How does an antibody grip a surface where charged and oily groups sit side by side? The target, an acyl carrier protein from Hymenobacter, presents acidic, basic and nonpolar side chains across short helices and loops. A binder has to cover the nonpolar parts without stranding a charge away from water or a partner.

Target sequence: METAQAVLAFIQEATGTQDLPLTPATSFEEDLGVTGDDAVRLLQDLAARYHVDLAHLRWDKYFHPEPSLGVRYRAVAPFTVGDILRAVEHGGFGPAHS

Starting antibody Fv: VH: EVQLVQSGAEVKKPGASVKVSCKASGYIFKYSNMYWVRQAPGQGLEWIGEILVFLGITNFNEKFKSRATLTVDTSTSTAYLELSSLRSEDTAVYYCARGEGMAYWGQGTLVTVSS VL: DIQMTQSPSSLSASVGDRVTITCKASQNVYDDLAWFQQKPGKAPKGLIYSASKLHSGVPSRFSGSGSGTDFTLTISSLQPEDFATYYCQQSYSSPWTFGQGTKVEIK

Structure prediction before any mutation:
């Protein structure tokens, strides 16, 4: 069994999306509805299970700093299943883990 | 409106420590990283490090890693930089900043290190 | 460390002029490039992030372009309040690093 398949199953179980085929382009916020505290919990669980270093994760790049309703903010970059798969493969985020 | 209000100027002797505070308002504190940057008189900008408030993780410029500590107090929405073993070359204005691209900055805290 | 080199180090221009400042990274930083404005005695202010995206409230006369190693900040029509030192900064690789600054003076 490939680690990639295990990670996909983990994401599907954690997000309740077992019926949704995941691709590297699948985004956490837009496609899976994962933001805020849910994203933190998922990332921490992933890091513990697959030994991923969360240092250098560009949190401000990918996640809205103001998740309040009714406020329009700058677009964030999509954080995707592909980003997770690369992080698991390399053990972390950023150039030191690529 | 986002505001970052820093503690006042400090004068220190070599070998001492300083702790600069940065009180945040106008956004949900835990959902944004806090960055620390300094500027020596007449010089450019130098990145000290960051704290990923929501994850509780810090990243440092290696130059400062042995002497710098970044912490937060979420109950008061305040970030702190502590720099120990001060030297005269640590004389600078210290800034906190937040958000992608460091959109918002505190007013700066002058730390002067002299004998 | 990734070195960021700005050009020119200083310039003088008249109100209404088009001003161009360049920033060169010693390694590929993709689009992880920001621009800042700093007036004497004041904190820097963010202008541009992700190479070309304006922060909220930044006048549209400011624009950023480029990717990889070569980046440009443009002020399409210089205004009196644009006297400042401008810095680029990469956020691709730790430690994050700034260019040396470009001082813009009005003639």
């Amino acid at each position: 069994m490939e680690t990639a398949q295990a990670v996909l199953a983990f994401i599907q179980e954690a997000t309740g999306t077992q019926d949704l085929p995941l691709t590297p382009a699948t985004s956490f916020e837009e496609d899976l509805g994962v933001t805020g505290d849910d994203a933190v919990r998922l990332l921490q669980d992933l890091a513990a299970r697959y030994h991923v270093d969360l240092a250098h994760l560009r949190w401000d790049k990918y996640f809205h700093p103001e998740p309040s309703l009714g406020v329009r903010y700058r677009a964030v970059a999509p954080f995707t299943v592909g980003d997770i798969l690369r992080a698991v493969e390399h053990g972390g985020f950023g150039p030191a883990h690529s | 409106e986002v505001q970052l209000v820093q503690s006042g100027a400090e004068v220190k002797k070599p070998g001492a420590s300083v702790k600069v505070s940065c009180k945040a308002s106008g956004y949900i504190f835990k959902y944004s990283n806090m960055y620390w940057v300094r500027q020596a008189p007449g010089q450019g900008l130098e990145w000290i490090g960051e704290i990923l408030v929501f994850l509780g993780i810090t990243n440092f410029n290696e130059k400062f890693k042995s002497r710098a500590t970044l912490t937060v107090d979420t109950s008061t929405s305040t970030a702190y930089l502590e720099l120990s073993s001060l030297r005269s070359e640590d004389t600078a204005v210290y800034y906190c900043a937040r958000g992608e691209g460091m959109a918002y900055w505190g007013q700066g805290t002058l730390v002067t290190v002299s004998s | 460390d990734i070195q960021m080199t700005q050009s020119p180090s200083s310039l003088s221009a008249s109100v209404g002029d088009r001003v161009t400042i360049t920033c060169k990274a010693s390694q590929n930083v993709y689009d992880d490039l920001a621009w800042f404005q700093q007036k004497p005695g004041k904190a820097p202010k963010g202008l541009i992030y992700s190479a070309s995206k304006l922060h909220s409230g930044v006048p549209s006369r400011f624009s950023g372009s480029g990717s990889g190693t070569d980046f440009t900040l443009t002020i399409s029509s210089l205004q009196p309040e644009d006297f400042a030192t401008y810095y680029c900064q990469q956020s691709y690789s730790s430690p994050w690093t700034f260019g040396q600054g470009t001082k813009v003076e009005i003639k």

Every structure and outcome here comes from computation, and none has been checked by experiment. Numbering is sequential along each chain. Antibody residues carry the prefix VH or VL, and unprefixed residues belong to the target. Each round is compared with the current lead, initially the starting design.

Round 1. VH Asn33, in CDR-H1, lies against Asp60 and forms a backbone hydrogen bond with it. What does lengthening it with VH p.Asn33Gln do?

Prediction: Binding is weaker. The glutamine hydrogen-bonds to the backbone of Trp59 and Asp60, while VH Tyr31 trades Pro65 and Pro67 for Asp37. The extra length may push the loop out of register.

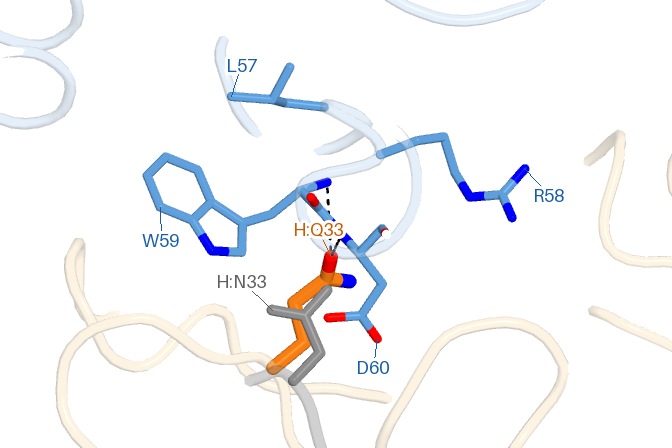
VH p.Asn33Gln near Trp59 and Asp60, with the old side chain gray, the new one orange and target residues blue. Dashes in these pictures mark polar contacts in a single prediction; the discussion ignores those that don't recur across predictions.

Round 2. VH Leu55, in CDR-H2, only grazes Val40, Gln44, Leu54, Leu57 and Trp59. What if VH p.Leu55Phe accompanies VH p.Asn33Gln?

Prediction: Binding is about unchanged, and the current lead stays. The glutamine bonds as before, and the ring settles against Val40, Leu43, Gln44, Leu54 and Trp59. Since the glutamine alone is costly, the phenylalanine probably offsets it.

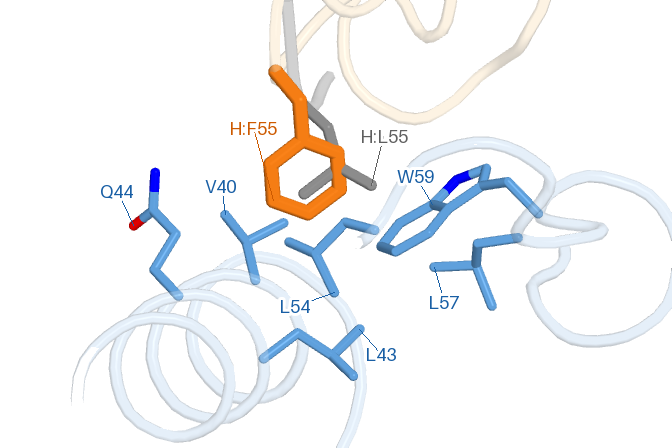
VH p.Leu55Phe beside Val40, Leu43, Gln44, Leu54, Leu57 and Trp59.

Round 3. VH Ser32 brushes Asp60 and Pro65, and VL Asp32, in CDR-L1, forms salt bridges with Arg58 and Lys61. How do VH p.Ser32Ala and VL p.Asp32Glu fare?

Prediction: The pair underperforms in silico. The glutamate keeps the salt bridges and the alanine still skims Pro65, so the contacts do little to explain the loss.

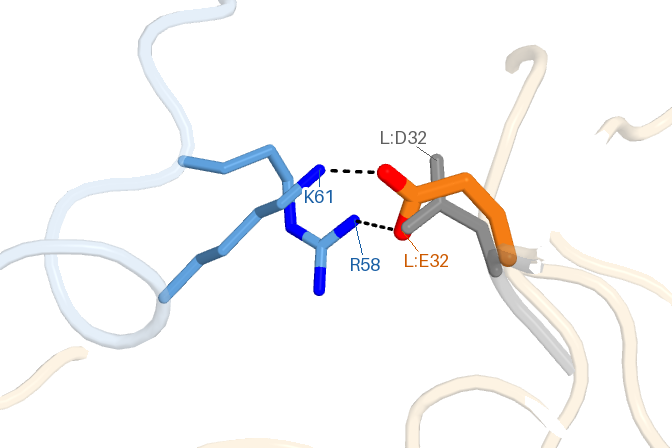
VL p.Asp32Glu with Arg58 and Lys61.

Round 4. VH Tyr31 rests on Pro65 and Pro67 and makes a backbone hydrogen bond with Trp59, while framework residue VL Tyr49 hardly reaches Ala75. What follows from VH p.Tyr31Ile with VL p.Tyr49Gln?

Prediction: Binding is far weaker, and no reliable bound arrangement emerges. Isoleucine branches close to the backbone and might distort CDR-H1, but either mutation could be responsible.

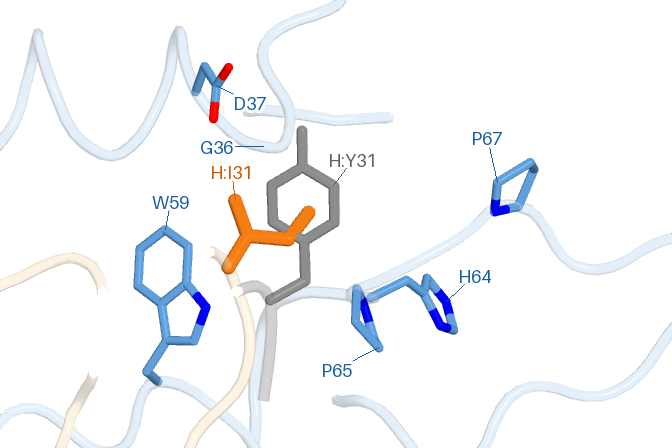
VH p.Tyr31Ile near Gly36, Trp59, Pro65 and Pro67.

Round 5. VH Ile28 has a backbone hydrogen bond with Glu66, and VL Ser93, in CDR-L3, lightly touches Pro95. What about VH p.Ile28Asp plus VL p.Ser93Tyr?

Prediction: This variant binds more weakly in the model, and its placement is uncertain. An aspartate could be repelled by Glu66, or the tyrosine could crowd Pro95.

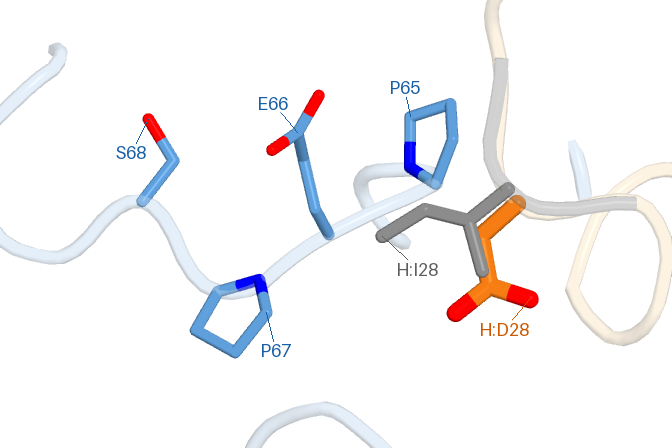
VH p.Ile28Asp near Pro65, Glu66 and Pro67.

Round 6. VH Ile57, in CDR-H2, covers Leu54 and Ala55, and VL Tyr92 leans on Pro95. What happens with VH p.Ile57Gln and VL p.Tyr92Phe?

Prediction: Computed binding weakens. The phenylalanine still meets Pro95, while the glutamine keeps Leu54 and hydrogen-bonds to the Ala55 backbone. That bond may not repay the lost nonpolar cover, though the missing tyrosine hydroxyl could also matter.

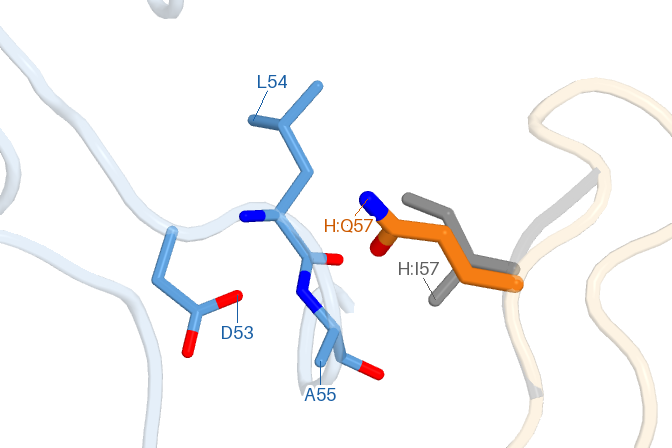
VH p.Ile57Gln beside Leu54 and Ala55.

Round 7. VH Tyr35, in CDR-H1, hydrogen-bonds to Asp60. What does a positive charge do here, through VH p.Tyr35Arg?

Prediction: The mutant underperforms in silico. Arginine forms a salt bridge with Asp60, but VH Asn33 loses its hold on that residue. The new ion pair seems to displace a better-fitting neutral network.

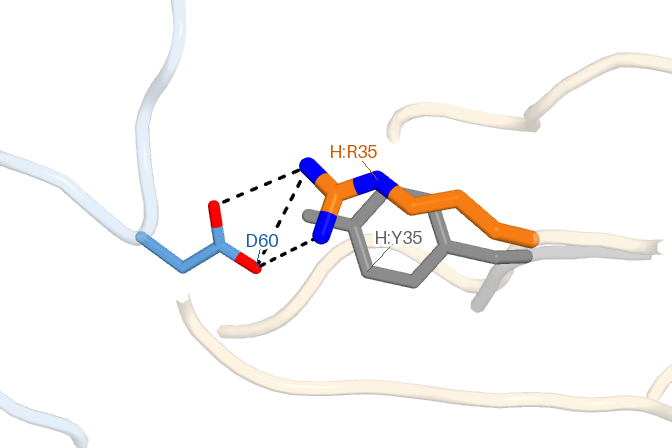
VH p.Tyr35Arg with Asp60.

Round 8. VH Ile28 has its backbone bond with Glu66, and VH Asn59, in CDR-H2, sits against His56. How does the antibody respond to VH p.Ile28Leu with VH p.Asn59Tyr?

Prediction: Binding is much weaker, with no dependable model of the complex. A bulky ring beside His56 is a plausible cause, but the two mutations cannot be separated.

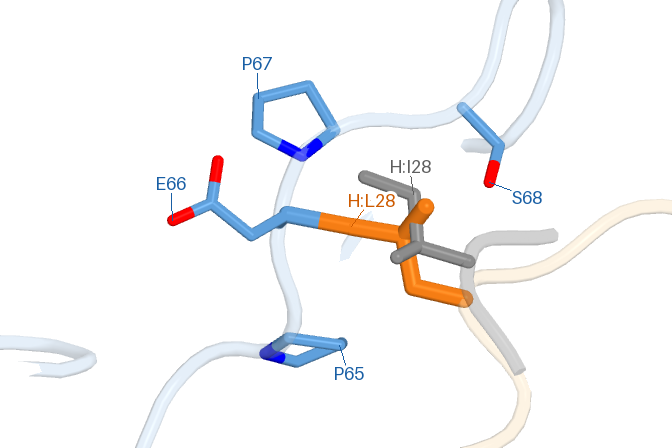
VH p.Ile28Leu near Pro65, Glu66 and Pro67.

Round 9. VH Leu55 makes only glancing contact with the patch around Val40 and Trp59. What does VH p.Leu55Phe do alone?

Prediction: The variant binds more tightly in the model and becomes the current lead. The ring nestles among Val40, Leu43, Gln44, Leu54, Leu57 and Trp59. It probably fills a largely hydrophobic hollow that leucine is too small to occupy fully, consistent with round 2.

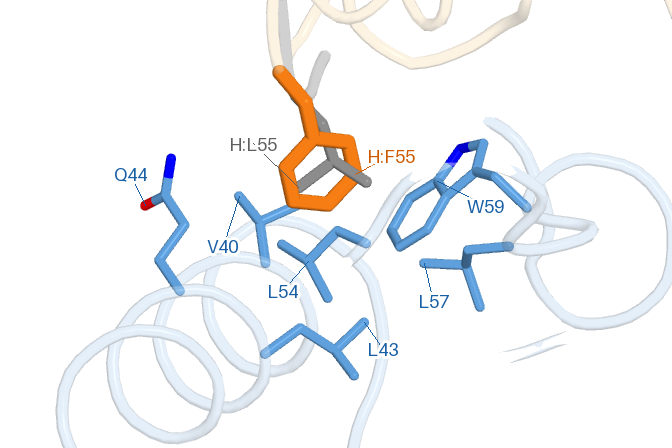
VH p.Leu55Phe with Val40, Leu43, Gln44, Leu54, Leu57 and Trp59.

Round 10. In the current lead, VH Tyr31 contacts Gly36, Pro65 and Glu66, hydrogen-bonds to Asp37 and keeps its backbone bond with Trp59. VH Phe54 touches Val40. What if both shrink, through VH p.Tyr31Asn and VH p.Phe54Ala?

Prediction: Binding is stronger, and both mutations carry forward. The asparagine retains Pro65 and the Trp59 backbone bond. The alanine and VH Asn33 now reach Trp59, and VH Asn59 bonds to the His56 backbone. Less bulk may let the loops seat more closely, though neither mutation can be credited alone.

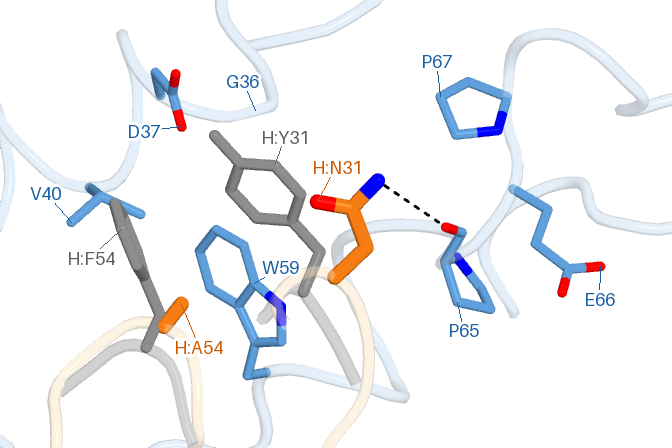
VH p.Tyr31Asn and VH p.Phe54Ala near Asp37, Val40, Trp59 and Pro65.

Round 11. VL Tyr92 lies against Pro95. What is the effect of removing its side chain with VL p.Tyr92Gly?

Prediction: Modelled binding is far weaker. Glycine scarcely reaches Pro95, and the contacts just gained by VH Asn33 and VH Asn59 disappear. Aromatic rings stack well on proline, and this one may steady the whole interface. Glycine could also loosen CDR-L3.

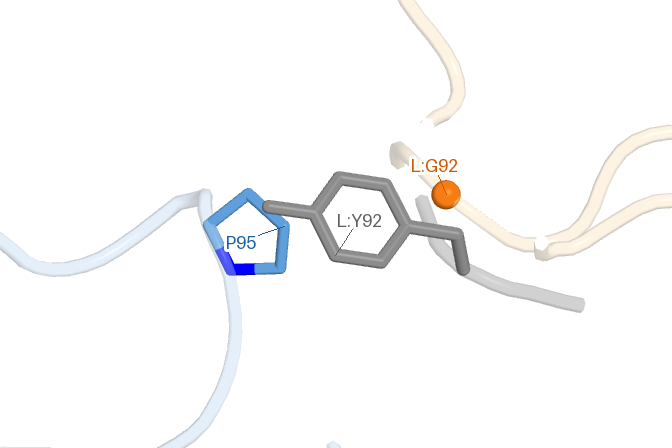
VL p.Tyr92Gly beside Pro95.

Round 12. VH Asn59 touches His56 and bonds to its backbone, while VL Tyr92 covers Pro95. How do VH p.Asn59Thr and VL p.Tyr92Ile compare?

Prediction: They underperform by a wide margin in silico. Both new residues still touch their partners, but the His56 hydrogen bond goes, as does the one between VH Asn31 and Trp59. Losing these bonds, the flat ring, or both may be the cause.

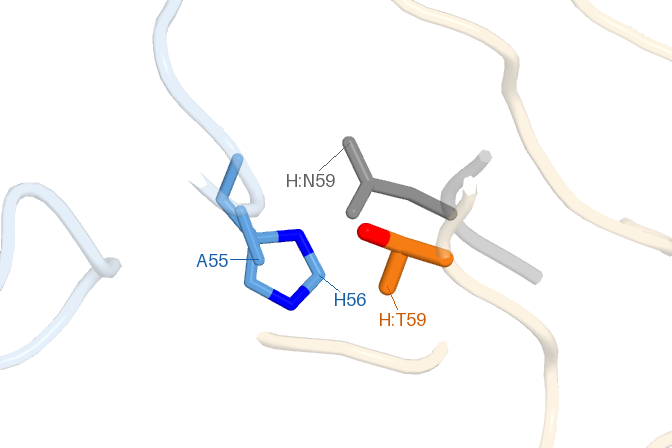
VH p.Asn59Thr with Ala55 and His56.

Round 13. VL Tyr49 now rests on Val76, and VL Ser91, in CDR-L3, holds Arg58 through backbone and side-chain hydrogen bonds. What comes of VL p.Tyr49Asn with VL p.Ser91Arg?

Prediction: Binding is weaker. The asparagine finds no lasting contact, and the arginine keeps the backbone bond but brings its positive charge close to Arg58. Repulsion and the lost Val76 contact could both contribute.

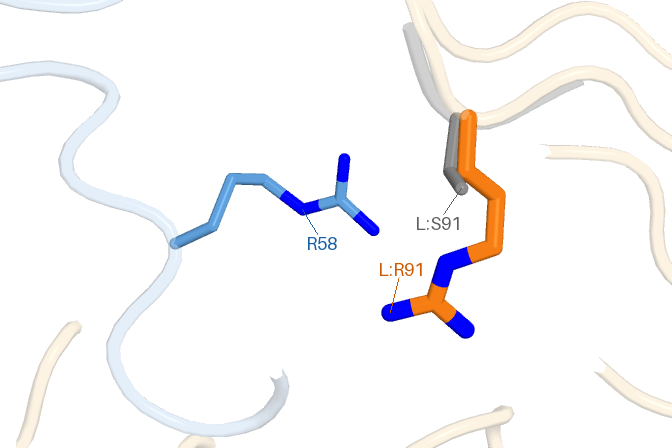
VL p.Ser91Arg beside Arg58.

Round 14. VH Ile28 now only brushes Glu66. What does the polar replacement VH p.Ile28Asn do?

Prediction: Binding is essentially level, so the current lead stands. The asparagine skims Pro65 and Glu66, suggesting a peripheral position. VH Lys30 loses its salt bridge with Asp37 and VH Ala54 leaves Trp59, with no evident net cost.

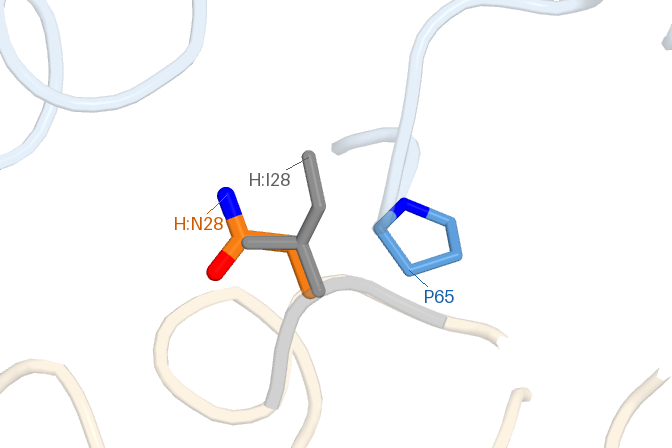
VH p.Ile28Asn near Pro65.

Round 15. VH Gly99, in CDR-H3, sits just within reach of Asp60, and VL Ser93 grazes Pro95. What results from VH p.Gly99Arg plus VL p.Ser93Arg?

Prediction: The pair binds much more weakly in the model, which finds no convincing placement. There may be no room for arginine where glycine sits, and added positive charge could repel Arg58 and Lys61. Neither mutation is isolated.

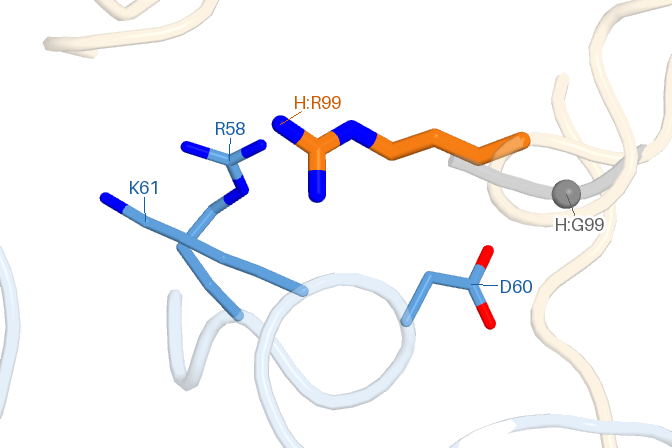
VH p.Gly99Arg laid onto the current lead's pose, with Arg58, Asp60 and Lys61.

Round 16. VH Ile28 is marginally in touch with Glu66, and VH Asn31 contacts Pro65 and makes a backbone bond with Trp59. What do VH p.Ile28Asn and VH p.Asn31Leu do together?

Prediction: The variant outperforms the current lead in silico and replaces it. Leucine keeps the backbone bond and spans Gly36 and Pro65. VH Ser32 also reaches Pro65 and VH Ala54 moves from Trp59 to Val40, though VH Asn59 loses its hydrogen bond. Because VH p.Ile28Asn alone is neutral, the gain probably comes from leucine, which offers nonpolar cover without tyrosine's bulk or isoleucine's early branch.

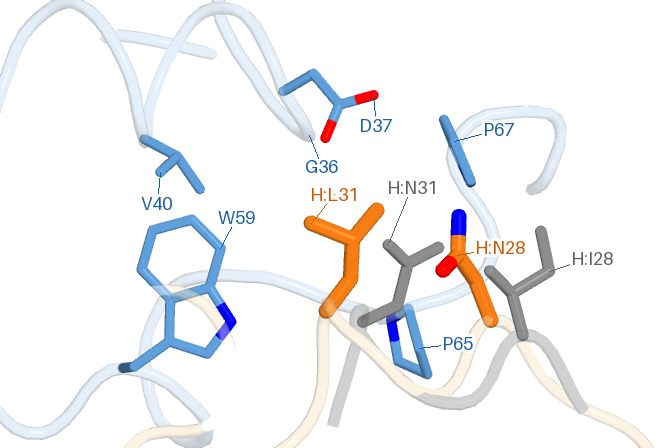
VH p.Asn31Leu and VH p.Ile28Asn near Gly36, Trp59 and Pro65.

Which design is best overall? It is the lead from round 16, which differs from the start by VH p.Ile28Asn, p.Tyr31Leu, p.Phe54Ala and p.Leu55Phe. It is predicted to bind far more tightly, with a confidently modelled interface.

Final sequence: VH: EVQLVQSGAEVKKPGASVKVSCKASGYNFKLSNMYWVRQAPGQGLEWIGEILVAFGITNFNEKFKSRATLTVDTSTSTAYLELSSLRSEDTAVYYCARGEGMAYWGQGTLVTVSS VL: DIQMTQSPSSLSASVGDRVTITCKASQNVYDDLAWFQQKPGKAPKGLIYSASKLHSGVPSRFSGSGSGTDFTLTISSLQPEDFATYYCQQSYSSPWTFGQGTKVEIK

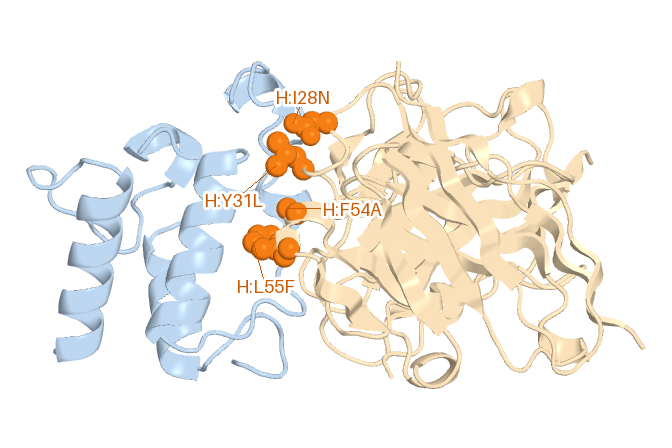
The whole final complex, with the target pale blue, the binder pale orange and side chains that differ from the start as orange spheres.

So what does this target want from a binder? The predictions favor fitted nonpolar contacts around a preserved polar core. The clearest gains come from phenylalanine at VH 55, in the hollow by Val40 and Trp59, and leucine at VH 31, against Gly36 and Pro65. The best design also has a small alanine at VH 54, isoleucine at VH 57 over Leu54 and Ala55, asparagine at VH 59 beside His56, and tyrosine at VL 92 on Pro95.

In the core, the models favor neutral hydrogen-bonding partners for Asp60, namely VH Ser32, VH Asn33 and VH Tyr35. Arg58 and Lys61 are met by the acidic VL Asp32 and VH Glu100, with VL Ser91 and VL Trp96 also holding Arg58. The predictions argue against lengthening VH Asn33, putting arginine at VH 35 or stripping the ring from VL 92. Less certainly, since those mutations come in pairs, they also discourage positive charge near Arg58 and Lys61 and bulk at VH 59 or VH 99.